An arginine on a β-strand, with leucines and glutamates nearby, marked the binding site on chloroplast translation initiation factor IF-1 from flowering plants (Mesangiospermae).

Target: MKEQKWVHEGLITESLPNGMFRVRLDNEDLILGYISGRIRRSFIRILPGDRVKIEVSRYDSTRGRIIYRLRNKDSND

Starting antibody Fv: VH: QVQLQESGPGLVKPSETLSLTCTVSGSSISSYSWHWVRQPPGKGLEGLGVILPRGKTYYNSALMSRVTISKDNSKSQVSLKMSSLTAADTAVYYCARAEPIMVPDVWGQGTTVTVSS VL: DIQMTQSPSSLSASLGDRVTISCSASQGLLGLLNWYQQKPDGTVKLLIYYANTLHSGVPSRFSGSGSGTDYTLTISSLQPEDIATYYCQQALRVPLTFGGGTKLEIK

This is the structural model for those sequences.
Amino acid sequence: MKEQKWVHEGLITESLPNGMFRVRLDNEDLILGYISGRIRRSFIRILPGDRVKIEVSRYDSTRGRIIYRLRNKDSND
Amino acid sequence: QVQLQESGPGLVKPSETLSLTCTVSGSSISSYSWHWVRQPPGKGLEGLGVILPRGKTYYNSALMSRVTISKDNSKSQVSLKMSSLTAADTAVYYCARAEPIMVPDVWGQGTTVTVSS
Amino acid sequence: DIQMTQSPSSLSASLGDRVTISCSASQGLLGLLNWYQQKPDGTVKLLIYYANTLHSGVPSRFSGSGSGTDYTLTISSLQPEDIATYYCQQALRVPLTFGGGTKLEIK
């Protein structure tokens, strides 16, 4: 009934226009990521080199929602 | 300033393996992604694959069983190997630097490869 | 792989003309579309990346627009040095795929 989604870990390789990012998942797939409302409201900056958790729908595996930043050298979150 | 120069054999026989080298000056190899792109006579550009700064490669799915891209940071070289050549592989072969990965911004002059018996 | 279609395949125009070249993709690109110029000697140069960002050193008479599956390259006033073949390239994912090219001639 509800859409199934999987959470993957990956590396941000590029910042793209309009708040999108290129993400290399740990399974080596390259996908596009957009930041979640939680990330946006928290003013967390996502930068190339950051590791993230990204929520990916099985119905559109080329895109995902970045829900969590795992590491940032300048972050105290 | 950044210059890319492709080199390799101009004529190769069918079934043999093509080896091309892209020599890079004015830029580090290790900080950029490197593409190989070819152009058959009278036709358009076809991407063959890319090697990322840390060595990960992605290949054109139609060719991935025959194509290998590698690099040697100490020699400032990026290499292409393609096995099982046929006449359809006759083309001008280009290397290109990309930053970011999907934006080839500096191209070599190209090298012509003819596959003929 | 993402299929790219360019139109027209060739085009003849007068100096000073406004020239428009179209590119369409088999799926939405999210604005991730690049344009290249290939001179008759085979030299390839990036003109525009990500739909509408002019690459460094490219004359301002070149511009790009579009979204989704449909993109255009515009030359506002054709110059003699613009004789070339123009290619679009999707930048959404590997492998790179290019349009078939548009050969531009003067006259």

Numbering ran sequentially along each chain, without an antibody scheme. All structures and shifts in binding described here were predicted, and none was measured.

## Mutant 1: VH Met102→Asp

This CDR-H3 methionine lay against target Arg22. The predicted effect of aspartate was strongly negative, and no reliable binding pose emerged. Although it offered the arginine an opposite charge, losing nonpolar surface and desolvating a carboxylate may have cost more.

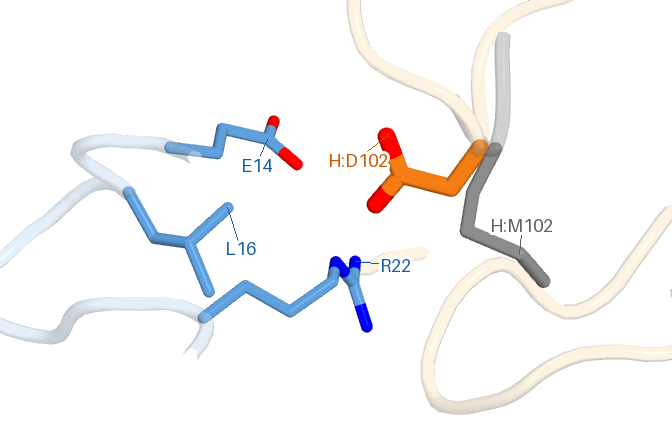
VH Met102→Asp overlaid on the earlier pose, with the old side chain gray, the new one orange, and target Glu14, Leu16 and Arg22 blue. The close-ups each come from a single predicted structure, whose polar contacts are dashed; the discussion ignores those that don't recur across predictions.

## Mutant 2: VL Leu32→Phe

In CDR-L1, the leucine touched target Leu16 and Leu32. Phenylalanine had a large negative predicted effect, leaving the complex uncertain. A rigid ring probably fitted this hydrophobic patch poorly.

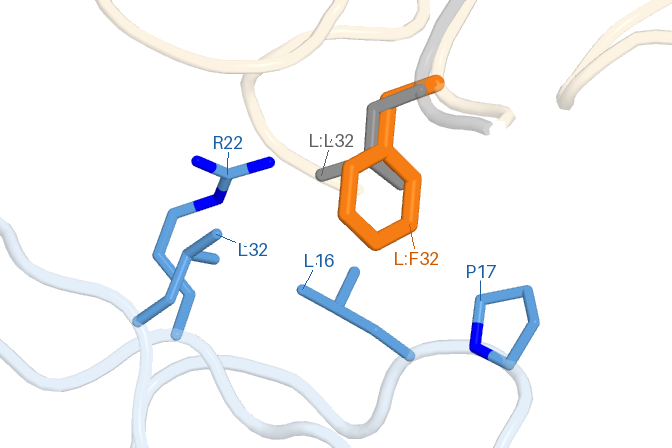
VL Leu32→Phe beside target Leu16, Pro17, Arg22 and Leu32.

## Mutant 3: VL Leu32→Trp

Tryptophan replaced the same leucine, next to target Leu16 and Leu32. Again the predicted effect was strongly negative, with no dependable pose, suggesting that hydrophobicity could not make up for shape.

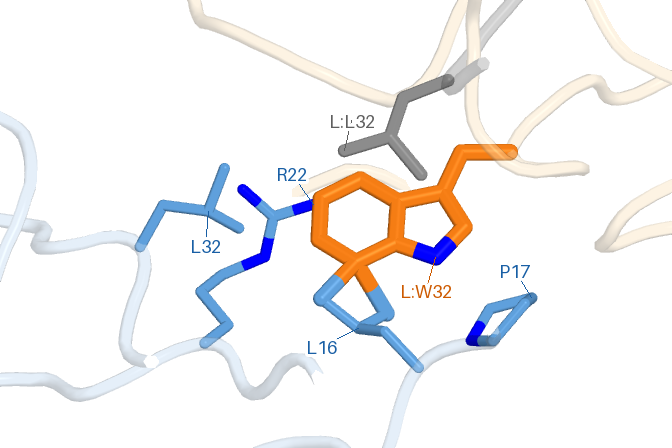
VL Leu32→Trp beside target Leu16, Pro17, Arg22 and Leu32.

## Mutant 4: VL Ala91→Tyr

This CDR-L3 alanine hydrogen-bonded to target Arg22 through its backbone. The change was sharply negative in predicted effect, and the antibody could not be placed with confidence. Tyrosine's bulk may have pushed the loop away from the arginine.

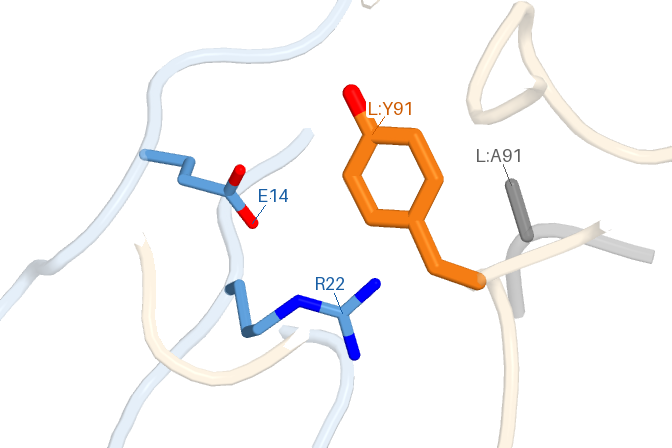
VL Ala91→Tyr with target Glu14 and Arg22.

## Mutant 5: VL Leu30→Tyr

The CDR-L1 leucine rested on target Met20 and Arg63. With a positive predicted effect, this mutant replaced the starting design as the incumbent. Tyrosine contacted target Leu32 and Arg63 and hydrogen-bonded to the latter, while VL Arg93 reached target Thr62. A ring with a polar tip probably suited this mixed surface.

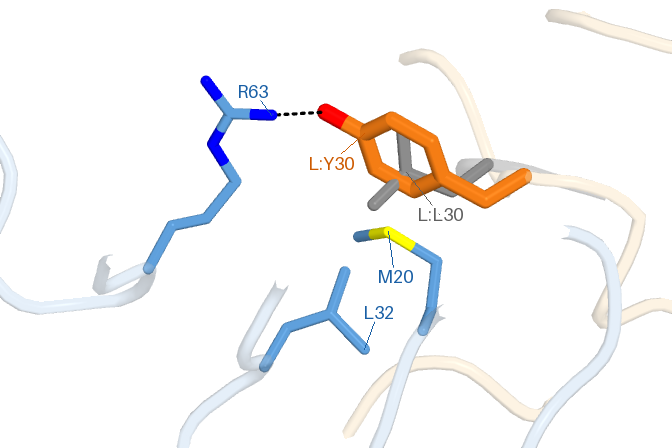
VL Leu30→Tyr with target Met20, Leu32 and Arg63.

## Mutant 6: VH Tyr58→Gly

From CDR-H2, the tyrosine covered target Leu30 and hydrogen-bonded to the backbone of target Glu28. The predicted effect was negative. Glycine made no lasting contact, and new salt bridges, VH Arg54 to target Glu28 and VH Lys56 to target Asp29, apparently failed to compensate.

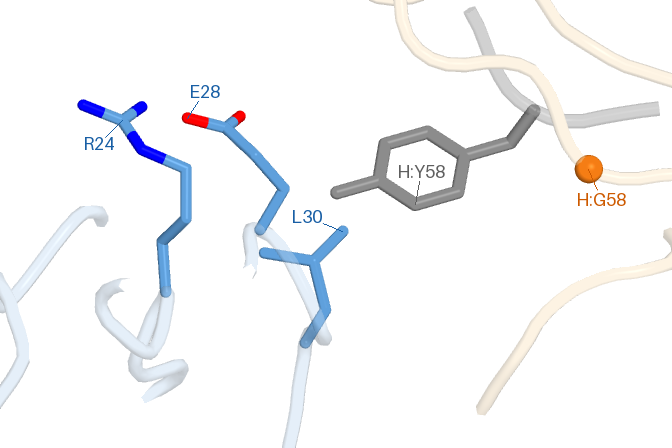
VH Tyr58→Gly with target Arg24, Glu28 and Leu30.

## Mutant 7: VL Leu92→Val

This CDR-L3 leucine touched target Leu32, and its backbone hydrogen-bonded to target Arg22. Valine had a positive predicted effect and joined the incumbent. The backbone bond survived, while contact with target Leu32 passed to VL Leu32, and VL Arg93 left target Thr62. The shorter side chain may have let its neighbors settle better.

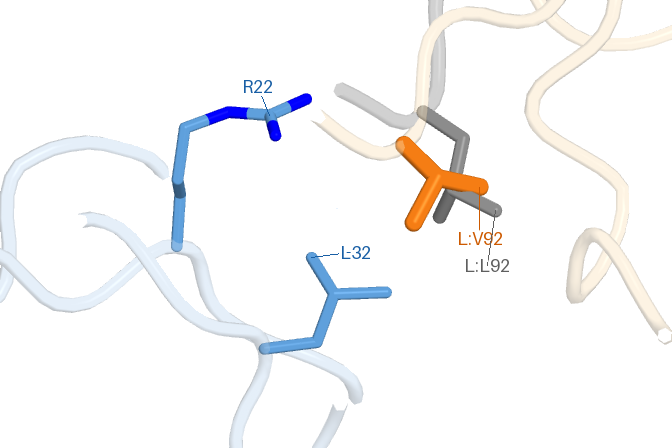
VL Leu92→Val with target Arg22 and Leu32.

## Mutant 8: VH Ile101→Val

The CDR-H3 isoleucine only grazed target Arg22 and Leu30. The predicted effect was roughly neutral, so the incumbent stayed. Valine brushed the same residues, suggesting that the lost methyl group mattered little, and VH Arg54 gained contact with target Arg24.

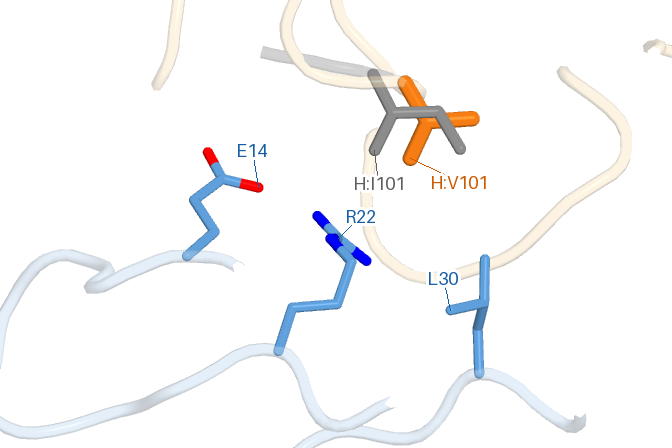
VH Ile101→Val with target Glu14, Arg22 and Leu30.

## Mutant 9: VH Ser33→Asn / VH Ile101→Val / VL Val94→Pro

In the incumbent, VH Ser33 and VL Val94 had no persistent target contact, and VH Ile101 skimmed target Arg22 and Leu30. Together the changes had a positive predicted effect, and all were carried forward.

VH Val101 now pressed on target Arg22, while the asparagine and proline found no steady partner. VH Leu52 met target Leu30, VH Tyr58 hydrogen-bonded to that residue's backbone, and VH Arg54 touched target Arg24. Packing was lost between VH Lys56 and target Glu28, and between VH Met102 and target Arg22. The interface seemed to have shifted, but no single change could be credited.

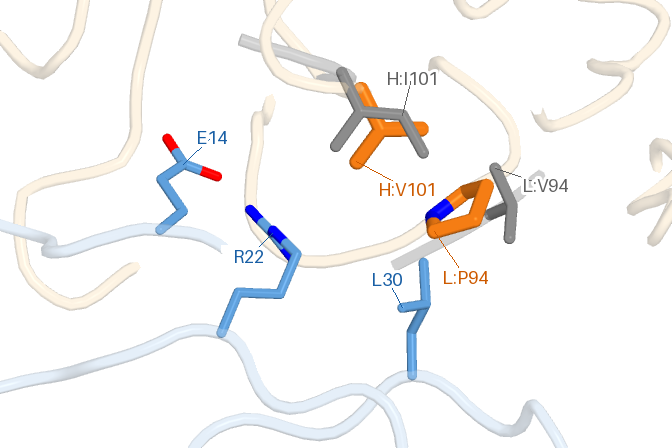
VH Ile101→Val / VL Val94→Pro with target Glu14, Arg22 and Leu30.

## Mutant 10: VL Thr53→Asn

This CDR-L2 threonine had no regular partner on the target. The predicted effect was essentially neutral, and the change was dropped. Asparagine found no partner either, which probably explained the indifference.

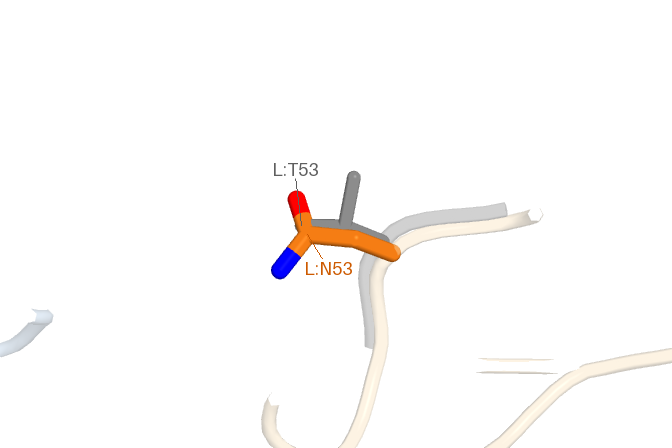
VL Thr53→Asn, with no target residue near enough to draw.

## Mutant 11: VH Lys56→Leu / VL Tyr50→Phe / VL Val92→Asn

The lysine formed a salt bridge with target Asp29. The tyrosine lay across target Glu14, Leu16 and Pro17, hydrogen-bonding to the glutamate, and the valine's backbone bonded to target Arg22. The combined predicted effect was negative.

Leucine touched target Glu28 but formed no bridge, and phenylalanine retained only target Leu16 and Pro17. Asparagine kept the backbone bond and reached target Leu32. Elsewhere, VH Arg54 lost its bridge to target Glu28, and target Glu14 gained a backbone bond from VH Val101 but faced the like charge of VH Glu99. Poorer polar pairing was a plausible cause, though no change was isolated.

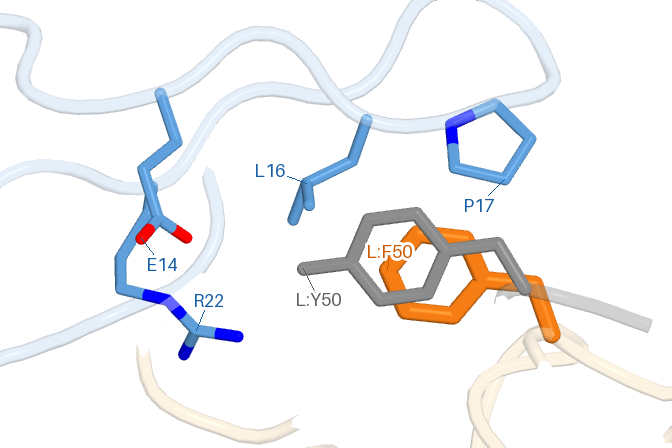
VL Tyr50→Phe with target Glu14, Leu16, Pro17 and Arg22.

## Mutant 12: VH Lys56→Asn / VH Val101→Tyr / VL Leu32→Asp

The lysine paired with target Asp29, the valine met target Arg22, and the leucine sat on target Leu16, Pro17 and Leu32. A large negative predicted effect followed, with no trustworthy pose. Placing a charge against the hydrophobic patch may have hurt, as may either VH change.

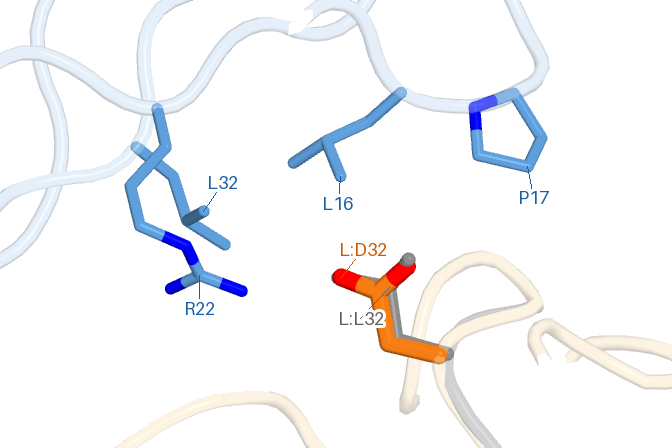
VL Leu32→Asp overlaid on the earlier pose, with target Leu16, Pro17, Arg22 and Leu32.

## Mutant 13: VH Met102→Trp

By now the methionine scarcely reached target Arg22. The predicted effect of tryptophan was strongly negative. It packed against that arginine while VH Val101 lost its own contact there, so the large ring may have disturbed CDR-H3.

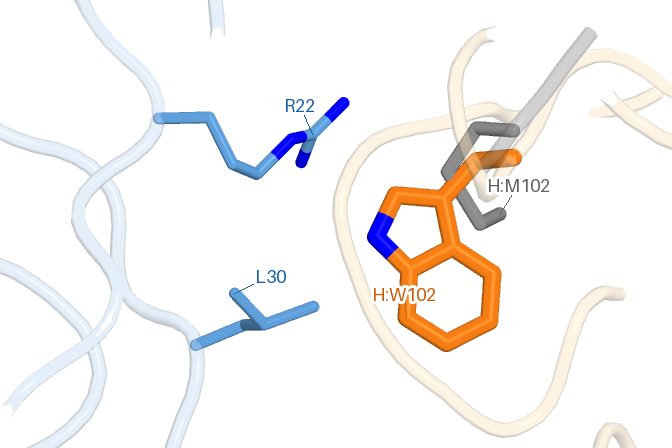
VH Met102→Trp with target Arg22 and Leu30.

## Mutant 14: VL Leu32→Phe

This change recurred on the newer incumbent, whose leucine touched target Leu16, Pro17 and Leu32. Its predicted effect remained strongly negative. Phenylalanine kept those partners and added target Met20, and further packing appeared elsewhere. However, VH Leu52 lost target Leu30, and VH Arg54 lost target Arg24 and its bridge to target Glu28. The ring perhaps tilted the antibody at the expense of CDR-H2.

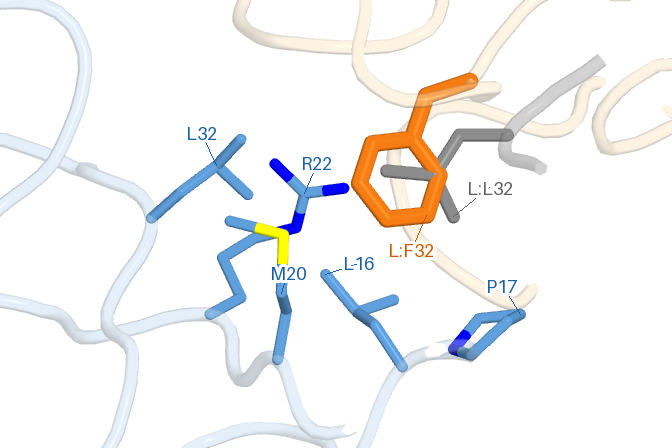
VL Leu32→Phe with target Leu16, Pro17, Met20, Arg22 and Leu32.

## Mutant 15: VH Arg54→Met / VH Val101→Gln / VL Tyr50→Arg

VH Arg54 bridged to target Glu28 while lying against the like-charged target Arg24. The valine touched target Arg22, and the tyrosine engaged target Glu14, Leu16 and Pro17. The predicted effect was heavily negative. With no credible pose, contacts could not show which change was responsible.

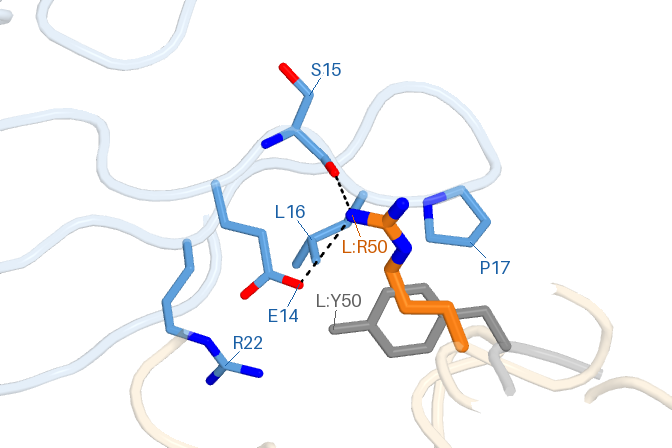
VL Tyr50→Arg with target Glu14, Ser15, Leu16, Pro17 and Arg22.

## What the predictions favored

Mutant 9 was the best design, carrying VH Ser33→Asn / VH Ile101→Val / VL Leu30→Tyr / VL Leu92→Val / VL Val94→Pro. Its interface was confidently modelled, and its predicted binding was far better than the starting design's.

Final Fv: VH: QVQLQESGPGLVKPSETLSLTCTVSGSSISSYNWHWVRQPPGKGLEGLGVILPRGKTYYNSALMSRVTISKDNSKSQVSLKMSSLTAADTAVYYCARAEPVMVPDVWGQGTTVTVSS VL: DIQMTQSPSSLSASLGDRVTISCSASQGLYGLLNWYQQKPDGTVKLLIYYANTLHSGVPSRFSGSGSGTDYTLTISSLQPEDIATYYCQQAVRPPLTFGGGTKLEIK

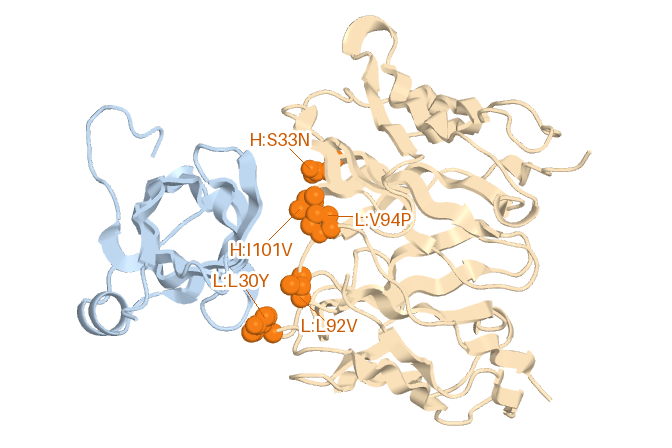
The final complex, with the target pale blue, the binder pale orange and the changed side chains as orange spheres.

Around target Arg22, the predictions favored compact residues at VL 91 and 92, bonding through their backbones, and flexible methionine at VH 102. The hydrophobic patch of target Leu16, Pro17 and Leu32 was best matched by leucine at VL 32. Tyrosines combined packing with hydrogen bonding at VL 30 and VH 58. VL Tyr50 did likewise, and VH Arg54 and Lys56 paired with target Glu28 and Asp29, although these binder positions were changed only in combinations.

The predictions disfavored aromatic bulk at VL 32, VL 91 and VH 102, aspartate at VH 102, and removal of the VH 58 side chain.